Side-chain changes in a minibinder against a Sphingomonas PilZ domain-containing protein

The site on this PilZ domain-containing protein posed a mixed chemical problem: its strands and loops presented greasy side chains among histidines, lysines and arginines, so a binder had to cover nonpolar surface while accommodating polar groups and positive charge. All structures and effects on binding reported here came from computation, not experiment.

Target sequence: MPTSVMNVRPQARRKIFQLGELCLGDRSLRVHLLDVSEGGARLHCPTVLSVGTAVTLRWQQENWRAVVVWAGSNKCGVRFIAPLAHSSIEALTAPL

Starting binder sequence: SAAFRRFAREYPRILGRVLRSAQSPSEQRLLLRILTEDSIADLAADNPGASRREVRRMYRAGRRPHRRRLRRHARRLAQ

Computed backbone of the complex, before any changes:
Amino acid sequence: MPTSVMNVRPQARRKIFQLGELCLGDRSLRVHLLDVSEGGARLHCPTVLSVGTAVTLRWQQENWRAVVVWAGSNKCGVRFIAPLAHSSIEALTAPL
Amino acid sequence: SAAFRRFAREYPRILGRVLRSAQSPSEQRLLLRILTEDSIADLAADNPGASRREVRRMYRAGRRPHRRRLRRHARRLAQ
């Protein structure tokens, strides 16, 4: 049995607040990507989405398939089907 | 601290994205509320011994140089 728990900050999510688009079938929603990691993103989304909805997150010329894993009235979380490439994370967080 | 310096460097850049991309006063208010909550949470996580009051003080100090910018954009969206 463990005698201590090391409080290690989870894999850092980078706060980015980038404008993006969330595609659901033949419609799309204007969203902000609030933060991002290789495995997922937290979004500001004005529409309440159903958990389990398959979506495509678009940012610039990138498209990332994802699934909604939680949802609230103004925010949701998505999990990427495939982890984002490190170059994509770098582009999202770049100071340019 | 390193945590505060990171916050102070990044906050104005993210603030700029929010202010440029919001299409209505209500959208701007929601995004700024989220940014505030996230900023306070990040400062708290990076300073685990700090009280809630101390964390909020750090947030206000980092925000202080940008108060005029916030007021200016709020006026524009309200027109």

The 79-residue binder faced the site with two helices. Changes always refer to binder residues, and target residues are marked as such.

Design 1. Glu37Ile seemed to help predicted binding and was carried forward. In helix 2, Glu37 had only grazed target Lys75, and isoleucine made no lasting contact, so the contacts left the gain unexplained.

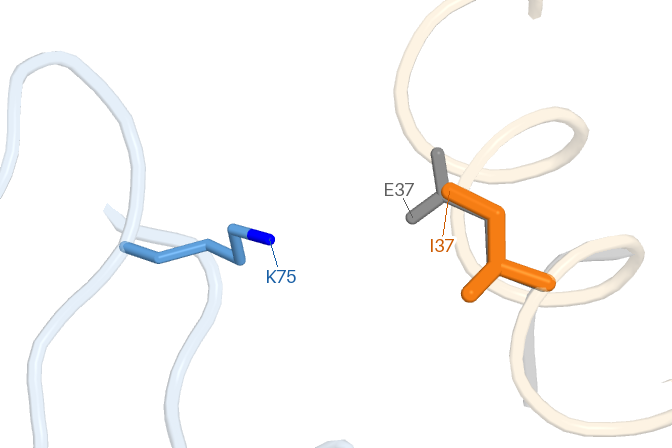
Glu37Ile near target Lys75, with the old side chain gray, the new one orange and target residues blue. Here and below, any dashes link polar atoms that lie close in one sampled model; the text counts only contacts that most of the models share.

Design 2. Arg13Lys + Leu35Glu was predicted to bind far more loosely than the running best, and no reliable pose emerged. Arg13, in helix 1, had rested on target Pro95, and Leu35, in helix 2, on target Lys15 and Phe17. A carboxylate plausibly suited that aromatic ring poorly, although neither change was isolated.

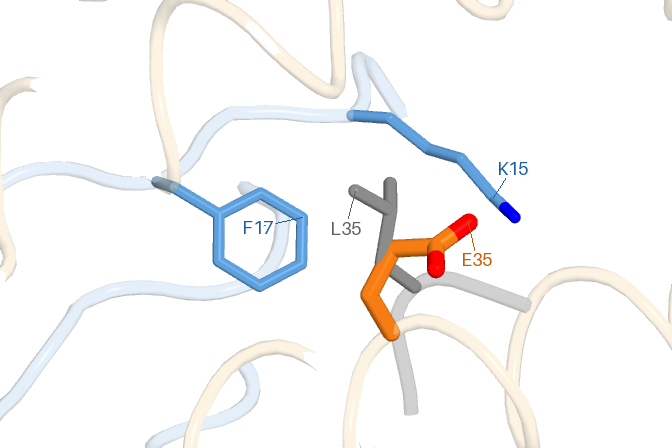
Leu35Glu with target Lys15 and Phe17.

Design 3. The modelled grip of Arg13Met + Ile14Leu + Leu31Asn + Asp46Pro was much looser than before, with no dependable placement. Ile14 had lain against target Lys15 and Phe17, and Leu31 against target His32 and His44. Asparagine may have covered the histidines poorly, or proline disturbed helix 2 at the noncontacting position 46.

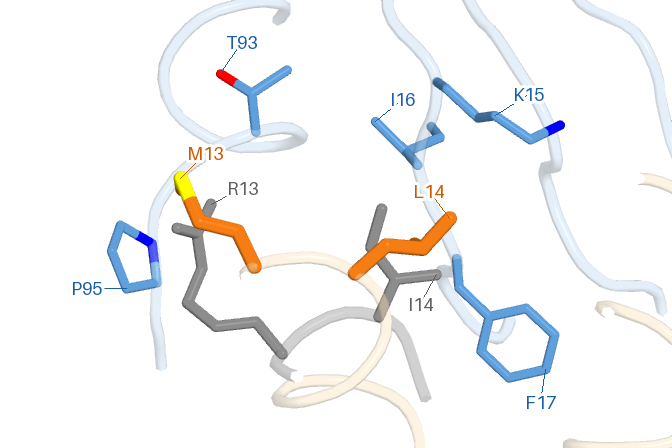
Ile14Leu and Arg13Met with target Lys15, Ile16, Phe17, Thr93 and Pro95.

Design 4. With Leu30Gln, the binder was predicted to grip better, and the change was kept. Leucine in helix 2 had simply leaned on target His44, whereas glutamine hydrogen-bonded to it, and binder Ile34 gained packing against the same ring. A polar partner apparently suited this imidazole.

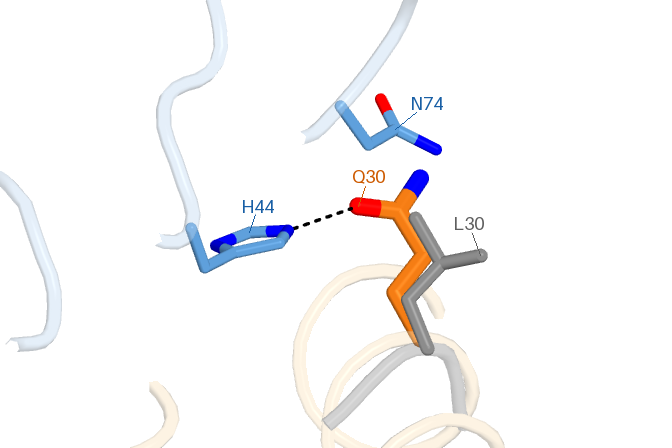
Leu30Gln with target His44 and Asn74.

Design 5. The computed interface for Gln23Ala was likely equal to that of the running best, which stayed in place. Gln23, in the loop between the helices, had packed against target Arg30, which alanine scarcely reached. That contact appeared dispensable, or was offset by new packing elsewhere.

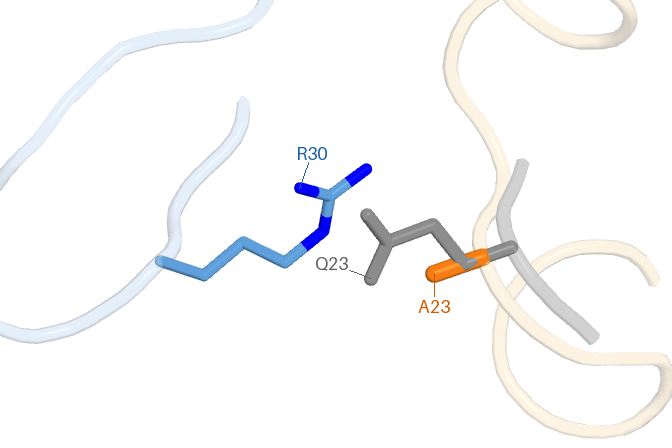
Gln23Ala beside target Arg30.

Design 6. The binding prediction for Arg17Leu was a large loss. From helix 1, arginine had hydrogen-bonded to the backbone of target Ile16 and packed against target Gln18. Leucine, unable to make that bond, settled on target Phe17 and Leu96, while binder Ile34 and Leu35 lost contact with target Phe17. Nonpolar packing seemed a poor substitute for the backbone bond.

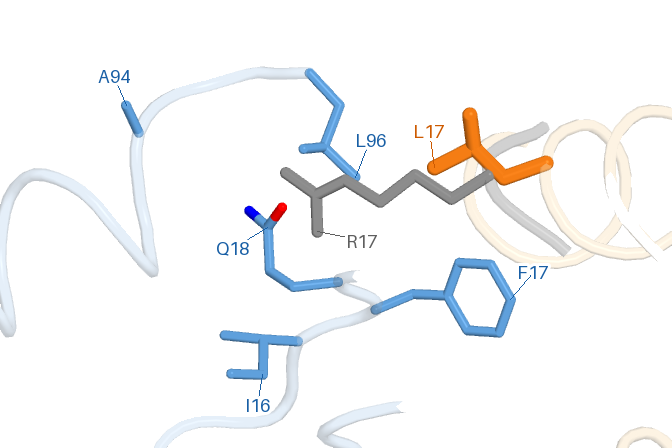
Arg17Leu with target Ile16, Phe17, Gln18 and Leu96.

Design 7. Arg17Asn + Gln23Ala seemed neutral for predicted binding and was not adopted. Alanine again only brushed target Arg30. Asparagine gave up the packing on target Gln18 but preserved the bond to the target Ile16 backbone. Set beside design 6, this suggested that hydrogen bonding mattered more at position 17 than length or charge.

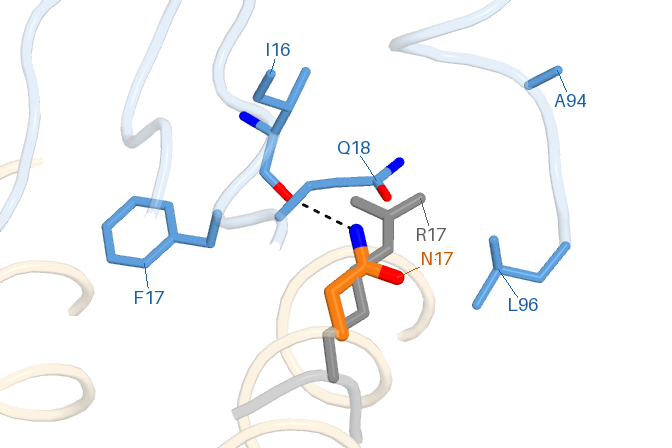
Arg17Asn with target Ile16, Phe17 and Gln18.

Design 8. Leu31Ser + Leu35Ser was computed to be far looser than the running best. Ser31 traded packing on target His32 and His44 for a hydrogen bond to the former, and Ser35 still touched target Phe17. Binder Ser21, however, lost its bonds to target Arg30 and His32. The leucines' bulk may have been needed to seat both helices.

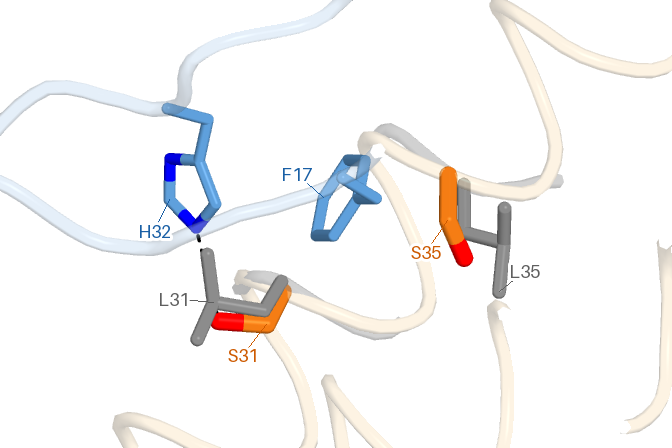
Leu31Ser + Leu35Ser with target Phe17 and His32, the old binder laid onto the new pose.

Design 9. The Ser21Thr variant's predicted grip was far weaker than before, and its position on the target was uncertain. Ser21, in helix 1, had packed against and hydrogen-bonded to target His32, and made a backbone hydrogen bond with target Arg30. Threonine retains the hydroxyl, so its extra methyl group probably did not fit.

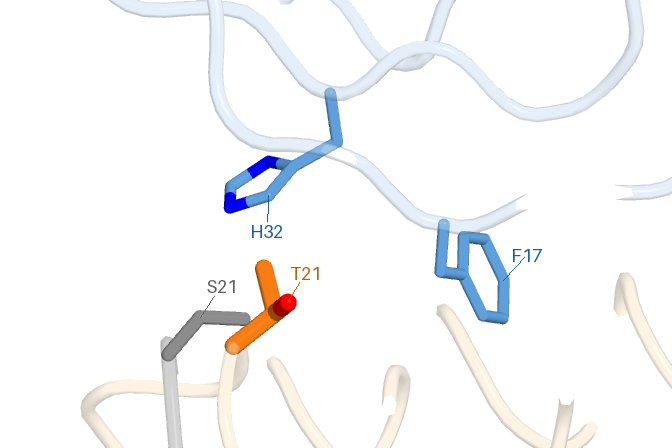
Ser21Thr with target Phe17 and His32.

Design 10. With Ile14Thr + Arg17Phe + Glu27Gly + Leu35Ile, the binder gripped much worse in the model and found no convincing pose. The changes removed the side chains that bonded to the target Ile16 backbone and formed a salt bridge with target Arg30, and altered two that covered target Phe17. Their effects could not be separated.

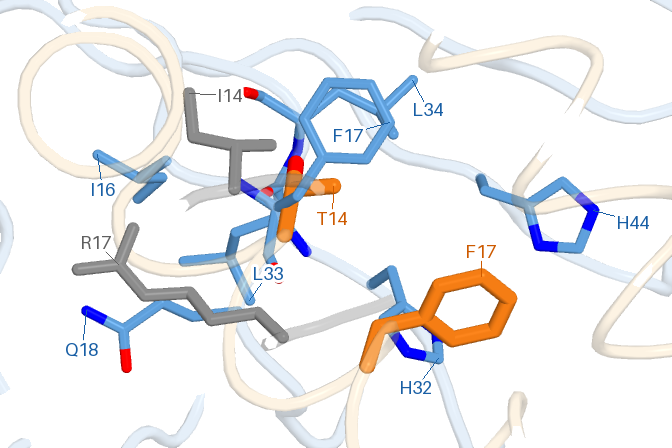
Arg17Phe and Ile14Thr with target Ile16, Phe17 and Gln18, the variant laid onto the earlier pose.

Design 11. The predicted interface for Ile34Tyr was about as good as that of the running best, and isoleucine was retained. Both side chains packed from helix 2 against target Phe17, Leu34, His44 and Lys75. This patch apparently had room for a ring but offered no reward for it.

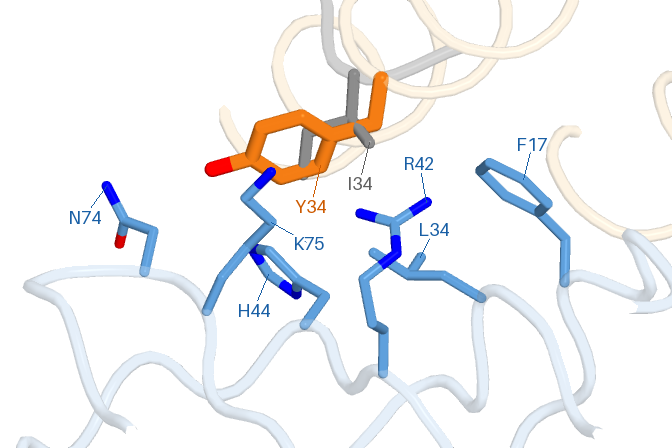
Ile34Tyr with target Phe17, Leu34, His44 and Lys75.

Design 12. The computed binding call for Arg13His + Arg17Val + Glu27Arg + Leu35Ala was a large loss, without a trustworthy pose. Arg13 had been marginal, but valine could not bond to the target Ile16 backbone, Arg27 replaced a salt-bridge partner of target Arg30 with a like charge, and alanine offered target Phe17 little cover. Any of these might have contributed.

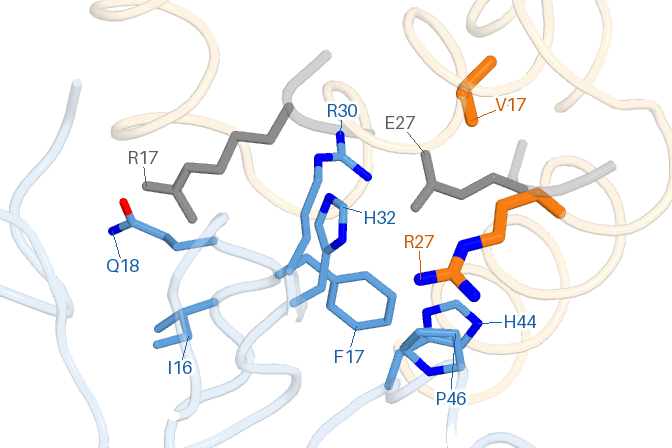
Arg17Val and Glu27Arg with target Ile16, Gln18, Arg30 and His32, the variant laid onto the earlier pose.

Design 13. Leu35Pro seemed to hurt predicted binding severely, leaving the pose unresolved. Proline removed the leucine that lay on target Phe17 and, lacking a backbone NH, probably also distorted helix 2.

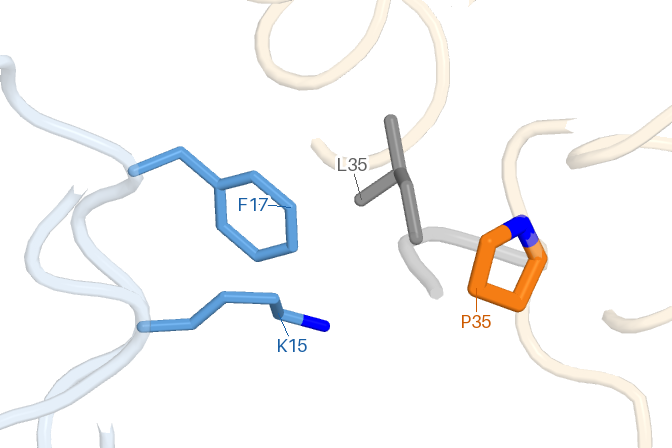
Leu35Pro with target Lys15 and Phe17, the variant laid onto the earlier pose.

Design 14. Asp38Glu was predicted to be looser than the running best. Both acids, in helix 2, formed a salt bridge with target Arg42 and lay near the like-charged target Asp35. Some packing was even gained elsewhere, so the contacts did not account for the loss.

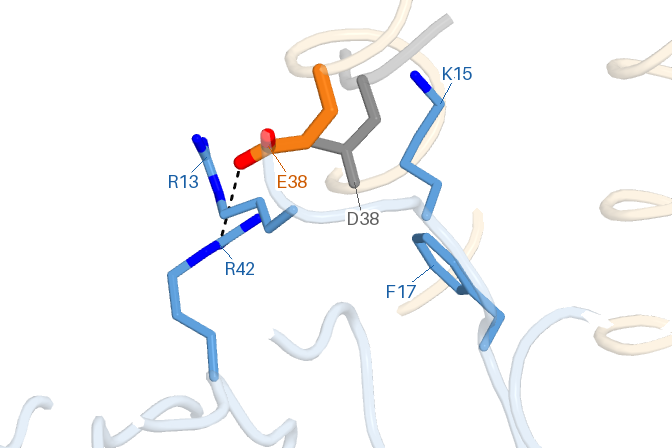
Asp38Glu with target Lys15, Phe17 and Arg42.

Design 15. The modelled grip of Arg17Asn + Gln23Ala + Pro25Val + Gln30Asp was tighter than before, and all four changes were carried forward. Asn17 and Ala23 behaved as in design 7, and position 25 made no steady contact. Asp30 kept the bond to target His44, packed against it and added a bond to target Asn74, while binder Glu27 gained packing on target Arg30 and His32. The first pair's earlier neutrality pointed to Val25 or Asp30, but neither was isolated.

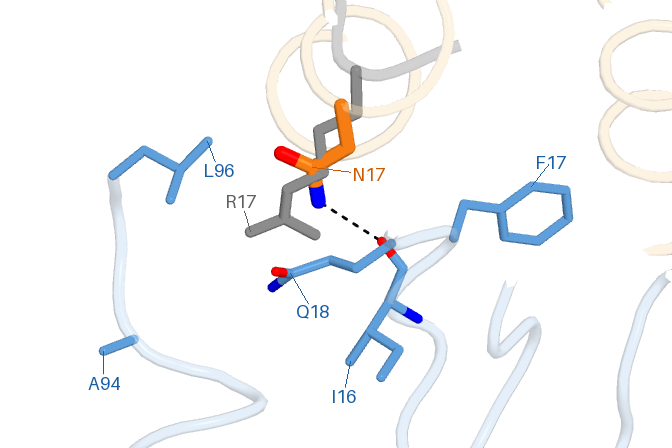
Arg17Asn with target Ile16, Phe17, Gln18 and Leu96.

Design 16. With Ala22Ser, the binder was expected to grip about the same, and alanine stayed. Either loop residue only skimmed target Arg30. Binder Asp30 lost its bond to target Asn74, suggesting that this bond was not essential.

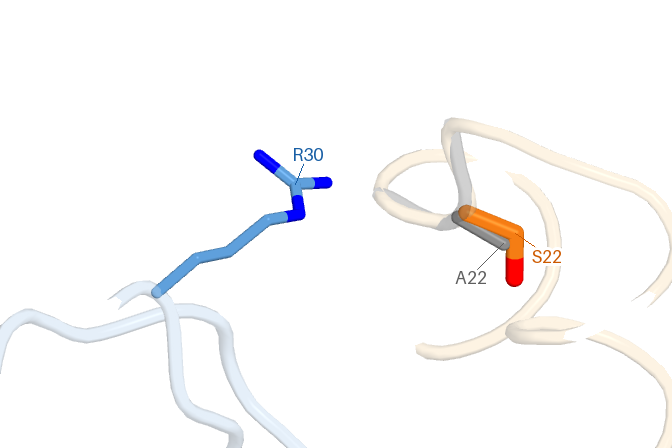
Ala22Ser beside target Arg30.

Design 17. The computed interface for Pro12Ala + Ile14Leu was likely better than that of the running best, and both changes were kept. Position 12 made no lasting contact, and leucine, like isoleucine, packed against target Lys15, Ile16 and Phe17. Target Lys15 gained a backbone hydrogen bond from binder Arg13 and a salt bridge with binder Asp38. Both new residues favor helices and may have settled helix 1, though their shares were unknown.

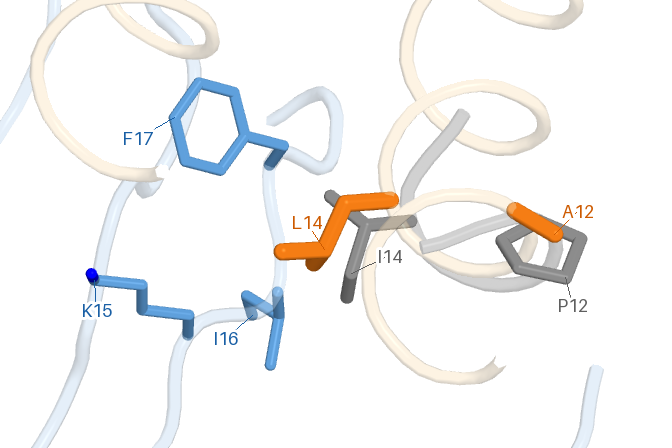
Ile14Leu and Pro12Ala with target Lys15, Ile16 and Phe17.

Design 18. The binding prediction for Arg13Tyr + Asn17Met + Val18Met + Ala23Ile was a large loss. Tyr13 and Met17 forfeited the bonds to the target Lys15 and Ile16 backbones, and Ile23 made only glancing contacts. Both methionines lay on target Phe17, which binder Leu14 no longer touched, and binder Ser21 lost its hydrogen bonds. Crowding and lost polar anchors were both plausible causes.

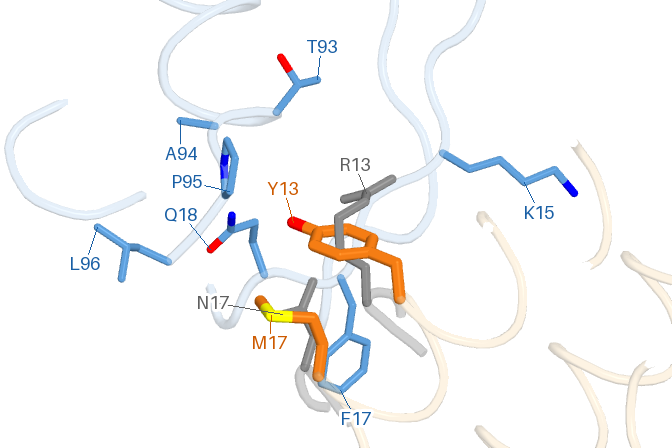
Asn17Met and Arg13Tyr with target Lys15, Phe17, Gln18 and Pro95.

Design 17 was the best overall, with a confidently modelled interface and far better predicted binding than the start. It carried Pro12Ala + Ile14Leu + Arg17Asn + Gln23Ala + Pro25Val + Leu30Asp + Glu37Ile.

Final binder sequence: SAAFRRFAREYARLLGNVLRSAASVSEQRDLLRILTIDSIADLAADNPGASRREVRRMYRAGRRPHRRRLRRHARRLAQ

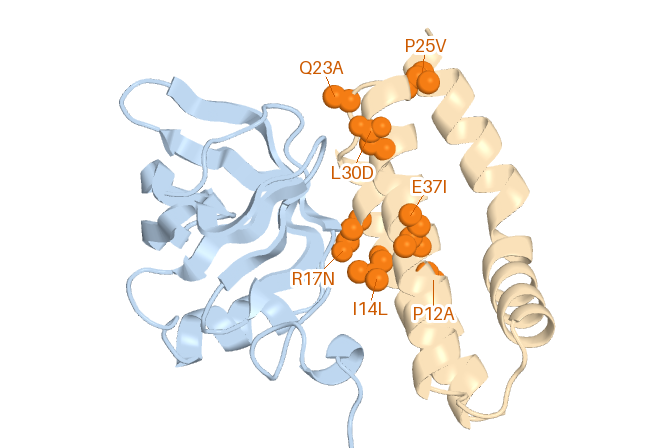
The final complex, with the target pale blue, the binder pale orange and side chains differing from the start as orange spheres.

The predictions favored a nonpolar core ringed by polar anchors. Binder Leu14, Val18, Ile34 (or tyrosine) and Leu35 covered target Phe17, while binder Leu31 lay on target His32 and His44. Around them, the preferred residues were a donor such as asparagine or arginine at position 17 for the target Ile16 backbone, serine at 21 for target His32, and glutamine or aspartate at 30 for target His44. Binder Glu27, Asp38 and Asp42 met the positive charges of target Arg30, Arg42 and Lys15, and loop positions 22 and 23 accepted small side chains. The predictions argued against nonpolar residues at 17, threonine at 21, proline at 35, the longer acid at 38, and replacing both leucines at 31 and 35 with small polar residues.